# Tuning a nanobody against a bacterial cupin

The target is a bacterial ChrR-like cupin domain-containing protein. Its site combines strands bearing hydrophobic and polar side chains with neighbouring loops.

Target sequence: MDWIPSPLEGVARKPLARENQESGHATSIVVYQPGSHFSAHSHPMGEEILVLQGTFSDENGDYPAGTYIRNPPGSSHSPFSTDGCTIFVKLNQFDIQDTQQVRVDTKSNLWHQGIGGLEVMSLHDFEGQHTALVKWPAGEVFQPHSHFGGEEILVLSGQFEDEHGTYPANTWIRSPHLSEHYPFVKQETVILVKLGHLLV

Starting nanobody: QVQLVESGGGLVQAGGSLRLSCAASGSVFRSHVMGWYRQAPGKQRELVAAIFSRGLTKYGDFVKGRFTISRGNAKNTVYLQMNSLSVEDTAVYYCAATRYRAYEPPETYWGQGTQVTVSS

Here is the predicted structure of the unmutated complex.
Amino acid sequence: MDWIPSPLEGVARKPLARENQESGHATSIVVYQPGSHFSAHSHPMGEEILVLQGTFSDENGDYPAGTYIRNPPGSSHSPFSTDGCTIFVKLNQFDIQDTQQVRVDTKSNLWHQGIGGLEVMSLHDFEGQHTALVKWPAGEVFQPHSHFGGEEILVLSGQFEDEHGTYPANTWIRSPHLSEHYPFVKQETVILVKLGHLLV
Amino acid sequence: QVQLVESGGGLVQAGGSLRLSCAASGSVFRSHVMGWYRQAPGKQRELVAAIFSRGLTKYGDFVKGRFTISRGNAKNTVYLQMNSLSVEDTAVYYCAATRYRAYEPPETYWGQGTQVTVSS
Repeated sequence: MDWIPSPLEGVARKPLARENQESGHATSIVVYQPGSHFSAHSHPMGEEILVLQGTFSDENGDYPAGTYIRNPPGSSHSPFSTDGCTIFVKLNQFDIQDTQQVRVDTKSNLWHQGIGGLEVMSLHDFEGQHTALVKWPAGEVFQPHSHFGGEEILVLSGQFEDEHGTYPANTWIRSPHLSEHYPFVKQETVILVKLGHLLV
Repeated sequence: QVQLVESGGGLVQAGGSLRLSCAASGSVFRSHVMGWYRQAPGKQRELVAAIFSRGLTKYGDFVKGRFTISRGNAKNTVYLQMNSLSVEDTAVYYCAATRYRAYEPPETYWGQGTQVTVSS
């Protein structure tokens, strides 16, 4: 998808998924130029951010690359970036009952053993939904599996692969409820994953 | 510490109704899929009902519309309304909390169970 100018000067977006413009549901990569500001706005149904490059800021602090941020439904803030940044963001796609505010520095947080050689860093859980980083060691192959509740992946580093294609860093993949694939990697690869949120 | 406390079991005549309750510790209630399983003597434990985000539900095939799972969010409690009970429903009913995680095995925590006995 092509970059789309924001209404605010110095902000550009790369849309990854659009469901309804009126609802404000969006999944995108956003680039803030140095000195950019975004006016105060609310997130009626929440906001989830991973800072990919640079430093993202608001009135509550500065969030360098690798920071995971969750702002619950009904929250608001006035974001800016003094030196510029790139973020991955999901807007207005969260359950009103999921009220937890989350801040995780993923560069210093703990990895846990997953299935096979995989390592997992849990970021947020809610009623069968899970958001995590997953580290794939070089050469890792995962058994064919179905996606109960769906799965979305952002490739953060390395190269993620399956029988449908090859997905370098900054590739976004959406796999609907009960879809299947056979993923593998040839080099160490880190992904951001959300699962269970596409249940119908 | 995960703690799940069931209540509401007992003796009921066939055709009757019971409502089971499960109180969960607060953090478990919001982060886990809450559900009910049952185990009759000599049988394996089987899913009765589970409730997911946005109120989506899943039931075991034997339920056939007779049971309803629901959440009382203010009380951190999940309920199982059981109607049209038959002798075949006699079992220990367990509250369960399951945490699903990407690329990890699920973890299930169990309550102590509550006996439901249906008399003919």

All structures and effects on binding described here are computed predictions, not laboratory measurements. Numbering is sequential along each chain, with no antibody scheme. Every mutation is made in the baseline, the best nanobody so far.

## Round 1

Ser31 in CDR1 grazes the target around Glu127, and Glu104 in CDR3 rests on target Val120. What follows from Ser31 to Ile with Glu104 to Gly?

The design ranks far worse, so the starting nanobody remains the baseline. No reliable pose emerges, leaving no contacts to explain the drop.

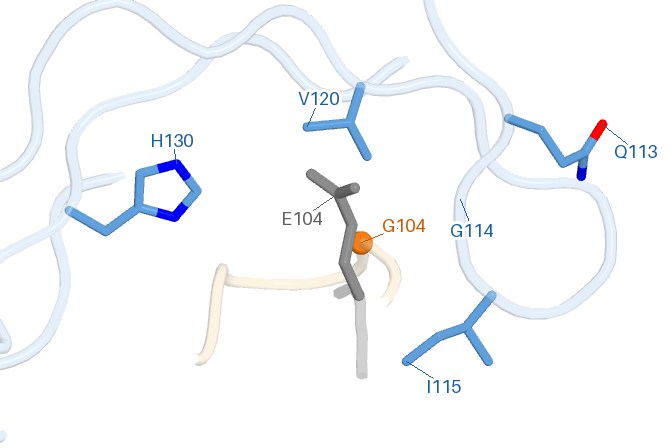
Glu104 to Gly, with the old side chain gray, the new residue orange, and target residues including Ile115 and Val120 blue. Dashes in these pictures mark polar contacts in a single prediction; a bond that most other predictions lack is treated as absent in the text.

## Round 2

Val33 in CDR1 only brushes target Glu127 and Gly128. How does Val33 to Trp fare?

It ranks better and becomes the baseline. Trp33 lies against target Phe148 and His177, suggesting that its broad ring reaches an aromatic patch the valine was missing.

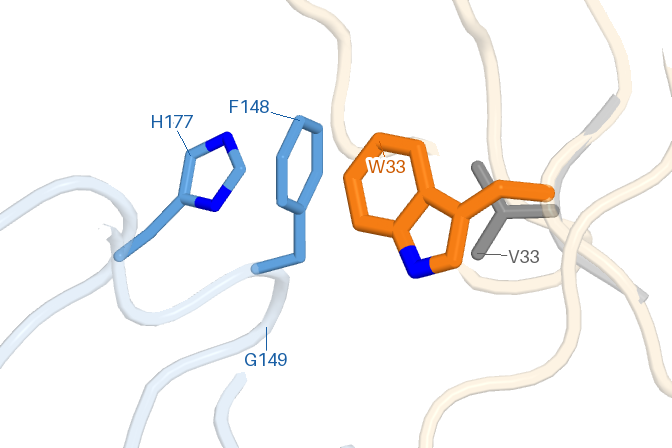
Val33 to Trp beside target Phe148 and His177, with the old binder laid onto the new pose.

## Round 3

Phe52 in CDR2 touches target Gly128. Arg101 in CDR3 hydrogen-bonds to target Ser122 and His130 and forms a salt bridge with Asp125. What do Phe52 to Gln and Arg101 to His do?

Together they rank far worse. Gln52 hydrogen-bonds to the backbone of target Gly196, and His101 to target Asp125 alone. Histidine probably cannot span arginine's polar network, though neither mutation is tested alone.

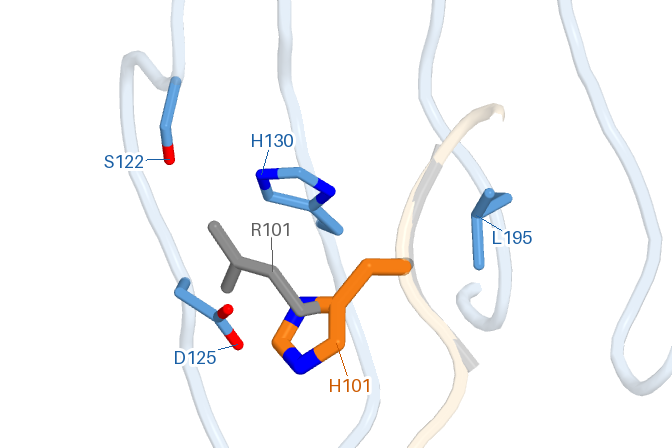
Arg101 to His among target Ser122, Asp125 and His130.

## Round 4

Leu56 in CDR2 nestles among target Gly149, His177, Leu199 and Val200, while Phe52 meets target Gly128. What about Phe52 to His with Leu56 to Phe?

This pair ranks far worse. Both new rings settle against only Leu199 on the target, and binder Thr57 loses its backbone hydrogen bond to target His177. Phenylalanine may fit the leucine's niche poorly.

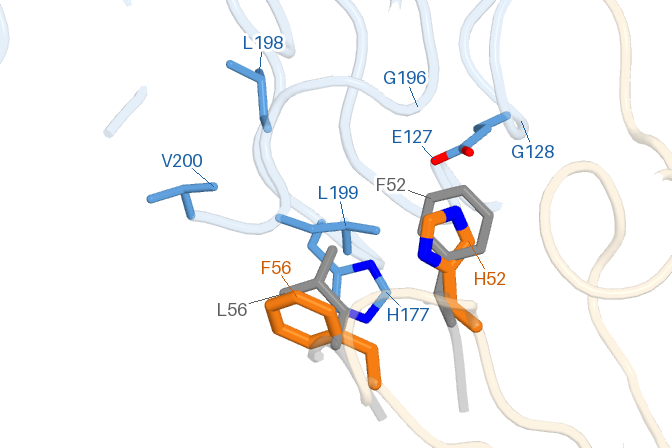
Leu56 to Phe and Phe52 to His near target Gly128, His177 and Leu199.

## Round 5

Ala102 in CDR3 touches target Val193 and hydrogen-bonds through its backbone to target His130. How does Ala102 to Pro fare alongside Phe52 to Ile, at the contact with target Gly128?

The result ranks worse. Ile52 finds no lasting partner, while Pro102 touches target His130, Val193 and Leu195 without the hydrogen bond. Binder Arg99 also loses its salt bridge to target Asp125. Proline's rigid backbone, which lacks an amide hydrogen, may contribute.

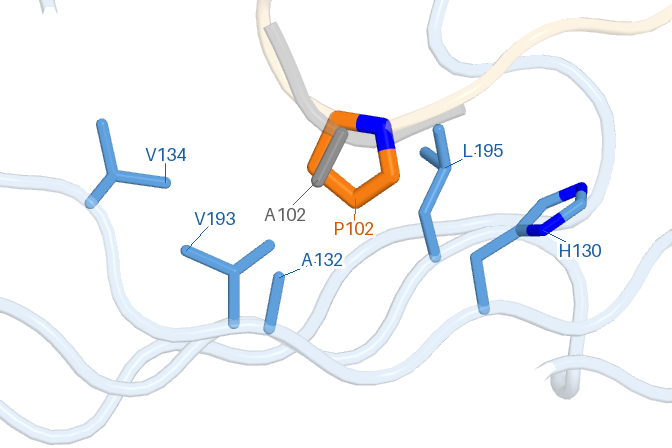
Ala102 to Pro beside target His130, Val193 and Leu195.

## Round 6

Arg54 in CDR2 lies along target Gln129 and Leu199 and hydrogen-bonds to the backbone of His197. What does Arg54 to Tyr bring?

This single mutation ranks far worse. Tyr54 keeps only the contact with target Leu199, and binder Thr57 loses its bond to target His177. A stiff ring seems a poor substitute for a flexible chain with a hydrogen-donating tip.

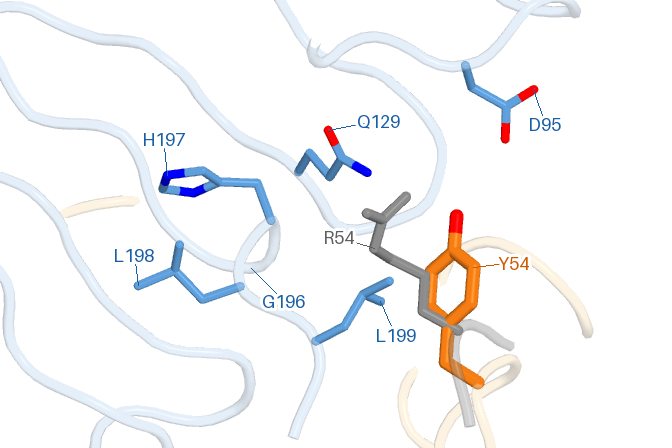
Arg54 to Tyr near target Gln129, His197 and Leu199.

## Round 7

Leu56 sits by target His177 and Leu199, and Tyr100 in CDR3 leans on target Phe148. What happens with Leu56 to Phe and Tyr100 to Phe?

The design ranks far worse. Phe56 touches target Phe148 and Leu199, Phe100 has no stable contact, and binder Trp33 and Thr57 both let go of target His177. As in round 4, bulk at 56 is a plausible but unisolated cause.

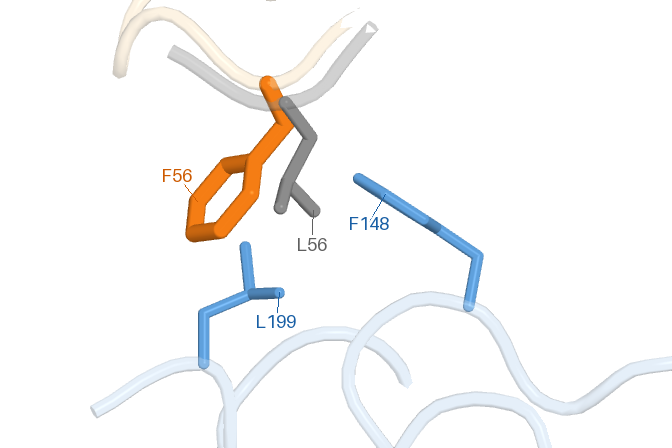
Leu56 to Phe beside target Phe148 and Leu199, with the old binder laid onto the new pose.

## Round 8

Arg30 in CDR1 forms a salt bridge with target Glu127, and Trp33 covers target Phe148 and His177. Where do Arg30 to His and Trp33 to Met lead?

They lead to a far worse ranking. His30 merely skims target Phe126 and Glu127, as Met33 does target Phe148. Losing the charge pair, the aromatic packing or both could explain it.

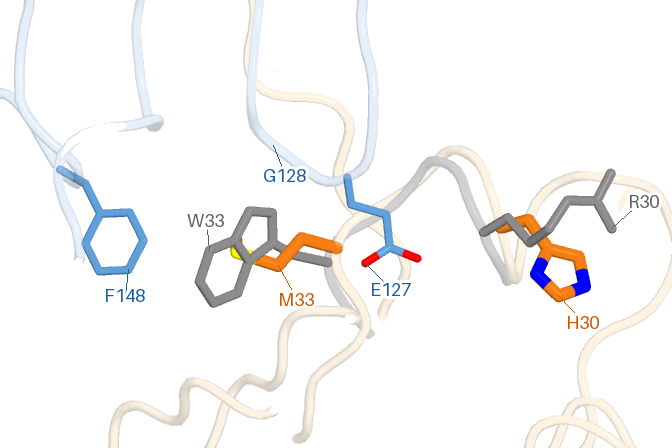
Trp33 to Met and Arg30 to His near target Glu127 and Phe148, with the old binder laid onto the new pose.

## Round 9

In the baseline, Ser31 touches target Glu127, and Arg54 engages target Gln129, His197 and Leu199. How does Ser31 to Lys combine with Arg54 to Tyr?

The combination ranks far worse and cannot be placed reliably on the target. Tyr54 is already costly alone, so the lysine's share is unknown.

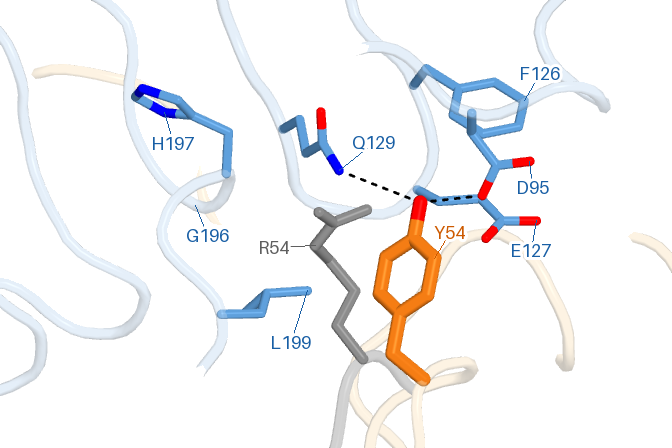
Arg54 to Tyr with target Glu127, Gln129, His197 and Leu199.

## Round 10

Leu56 contacts target Gly149, His177, Leu199 and Val200. What is the effect of Leu56 to Ser?

Serine ranks worse. It makes only glancing contact with target His177 and Val200, and binder Thr57 loses its bond to that histidine. It is probably too short to fill the niche.

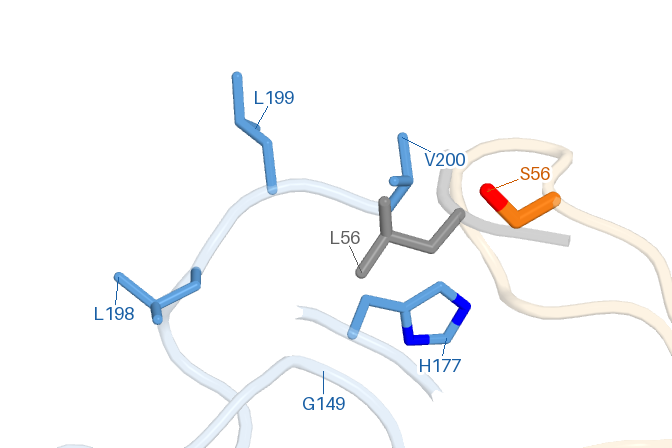
Leu56 to Ser among target His177, Leu199 and Val200.

## Round 11

Arg54 runs past target Gln129 and Leu199 to bond with the His197 backbone. How does Arg54 to Val compare?

It ranks worse than the baseline. Like tyrosine, valine retains only target Leu199, which suggests that hydrophobic contact cannot replace arginine's reach and hydrogen bond.

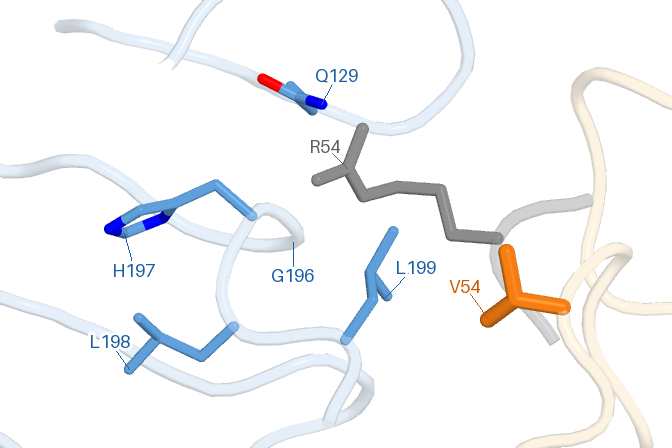
Arg54 to Val near target Gln129, His197 and Leu199.

## Round 12

Phe52 rests on target Gly128, and Leu56 occupies the niche by target His177 and Leu199. What comes of Phe52 to Gln with Leu56 to Asn?

The design ranks about the same, and the baseline stays. Gln52 hydrogen-bonds to the target backbone at Gly196. Asn56 does so at Leu198 and Val200, while touching target His177 and Val200. These bonds may offset the lost hydrophobic contact.

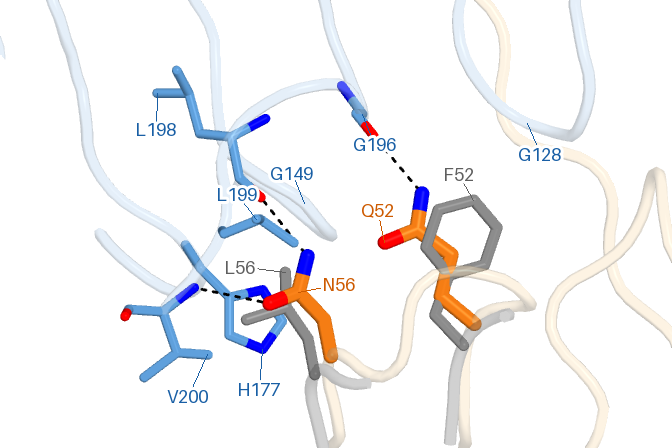
Leu56 to Asn and Phe52 to Gln near target His177, Gly196, Leu198 and Val200.

## Round 13

Phe52 adjoins target Gly128, and Arg101 links target Ser122, Asp125 and His130. How do Phe52 to Lys and Arg101 to Phe perform?

They rank far worse. The pose shifts, and Lys52 hardly reaches the target. Phe101 meets target Val120, His130, Ala132, Val193 and Leu195, but this packing apparently fails to make up for the lost polar bonds or the change at 52.

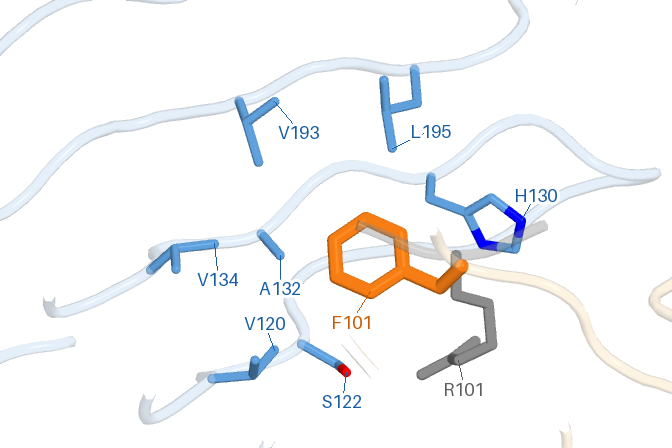
Arg101 to Phe among target Val120, His130, Val193 and Leu195.

## Round 14

Tyr100 touches target Phe148, while Arg101 bonds to target Ser122, Asp125 and His130. What results from Tyr100 to Arg with Arg101 to Leu?

The ranking is far worse. Arg100 still touches target Phe148, but Leu101 keeps only target His130. The binder shifts, and its Arg30 loses the salt bridge to target Glu127. A positive charge next door seemingly cannot stand in for Arg101.

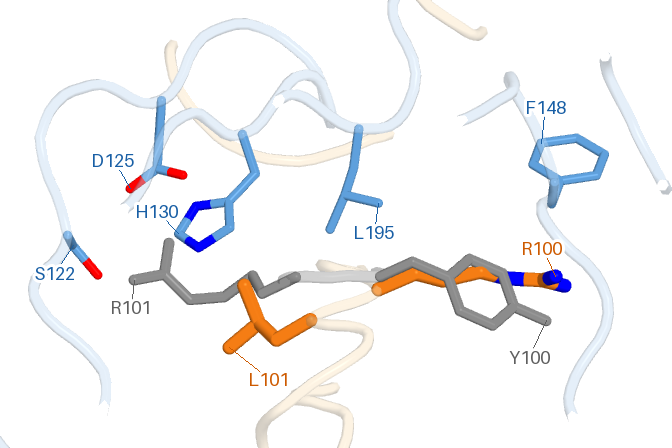
Arg101 to Leu and Tyr100 to Arg near target Asp125, His130 and Phe148.

## Round 15

Trp33 lies against target Phe148 and His177, and Phe52 against target Gly128. What happens with Trp33 to Val and Phe52 to Asn?

The pair ranks better and becomes the baseline. Binder Val33, Asn52 and Ala50 all meet target Phe148, while binder Tyr100 leaves it. The smaller side chains may together make room for that ring, which valine does not reach alongside Phe52.

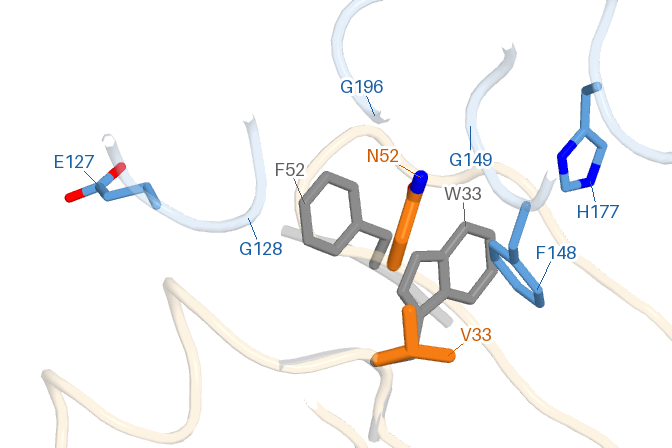
Trp33 to Val and Phe52 to Asn near target Gly128, Phe148 and His177.

## What the target wants

The best design comes from round 15. With valine restored at 33, it differs from the start only by Phe52 to Asn, yet it ranks far better and has a confidently predicted interface.

Final sequence: QVQLVESGGGLVQAGGSLRLSCAASGSVFRSHVMGWYRQAPGKQRELVAAINSRGLTKYGDFVKGRFTISRGNAKNTVYLQMNSLSVEDTAVYYCAATRYRAYEPPETYWGQGTQVTVSS

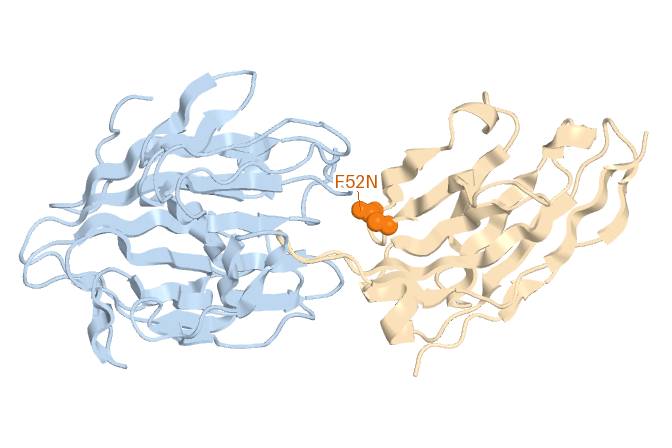
The final complex, with the target pale blue, the binder pale orange and the side chain from Phe52 to Asn as orange spheres.

The predictions favor a snug seat for target Phe148. Binder Trp33 helps alongside Phe52, but compact Val33 and Asn52 do better. They also favor arginine at binder position 54, reaching the backbone of target His197, and leucine at 56, where asparagine is tolerated together with Gln52.

Paired mutations suggest keeping binder Arg101 for target Ser122, Asp125 and His130, binder Arg30 for target Glu127, and the backbone hydrogen bond of binder Ala102. Binder Tyr103, never mutated, sits among hydrophobic residues including target Val134, Trp136 and Phe142 and hydrogen-bonds to target Glu151, so its importance is inferred from contacts alone.

The predictions disfavor tyrosine or valine at binder position 54 and serine at 56. In the combinations tried, they also disfavor phenylalanine at 56, proline at 102, and giving up the arginine at 30 or 101.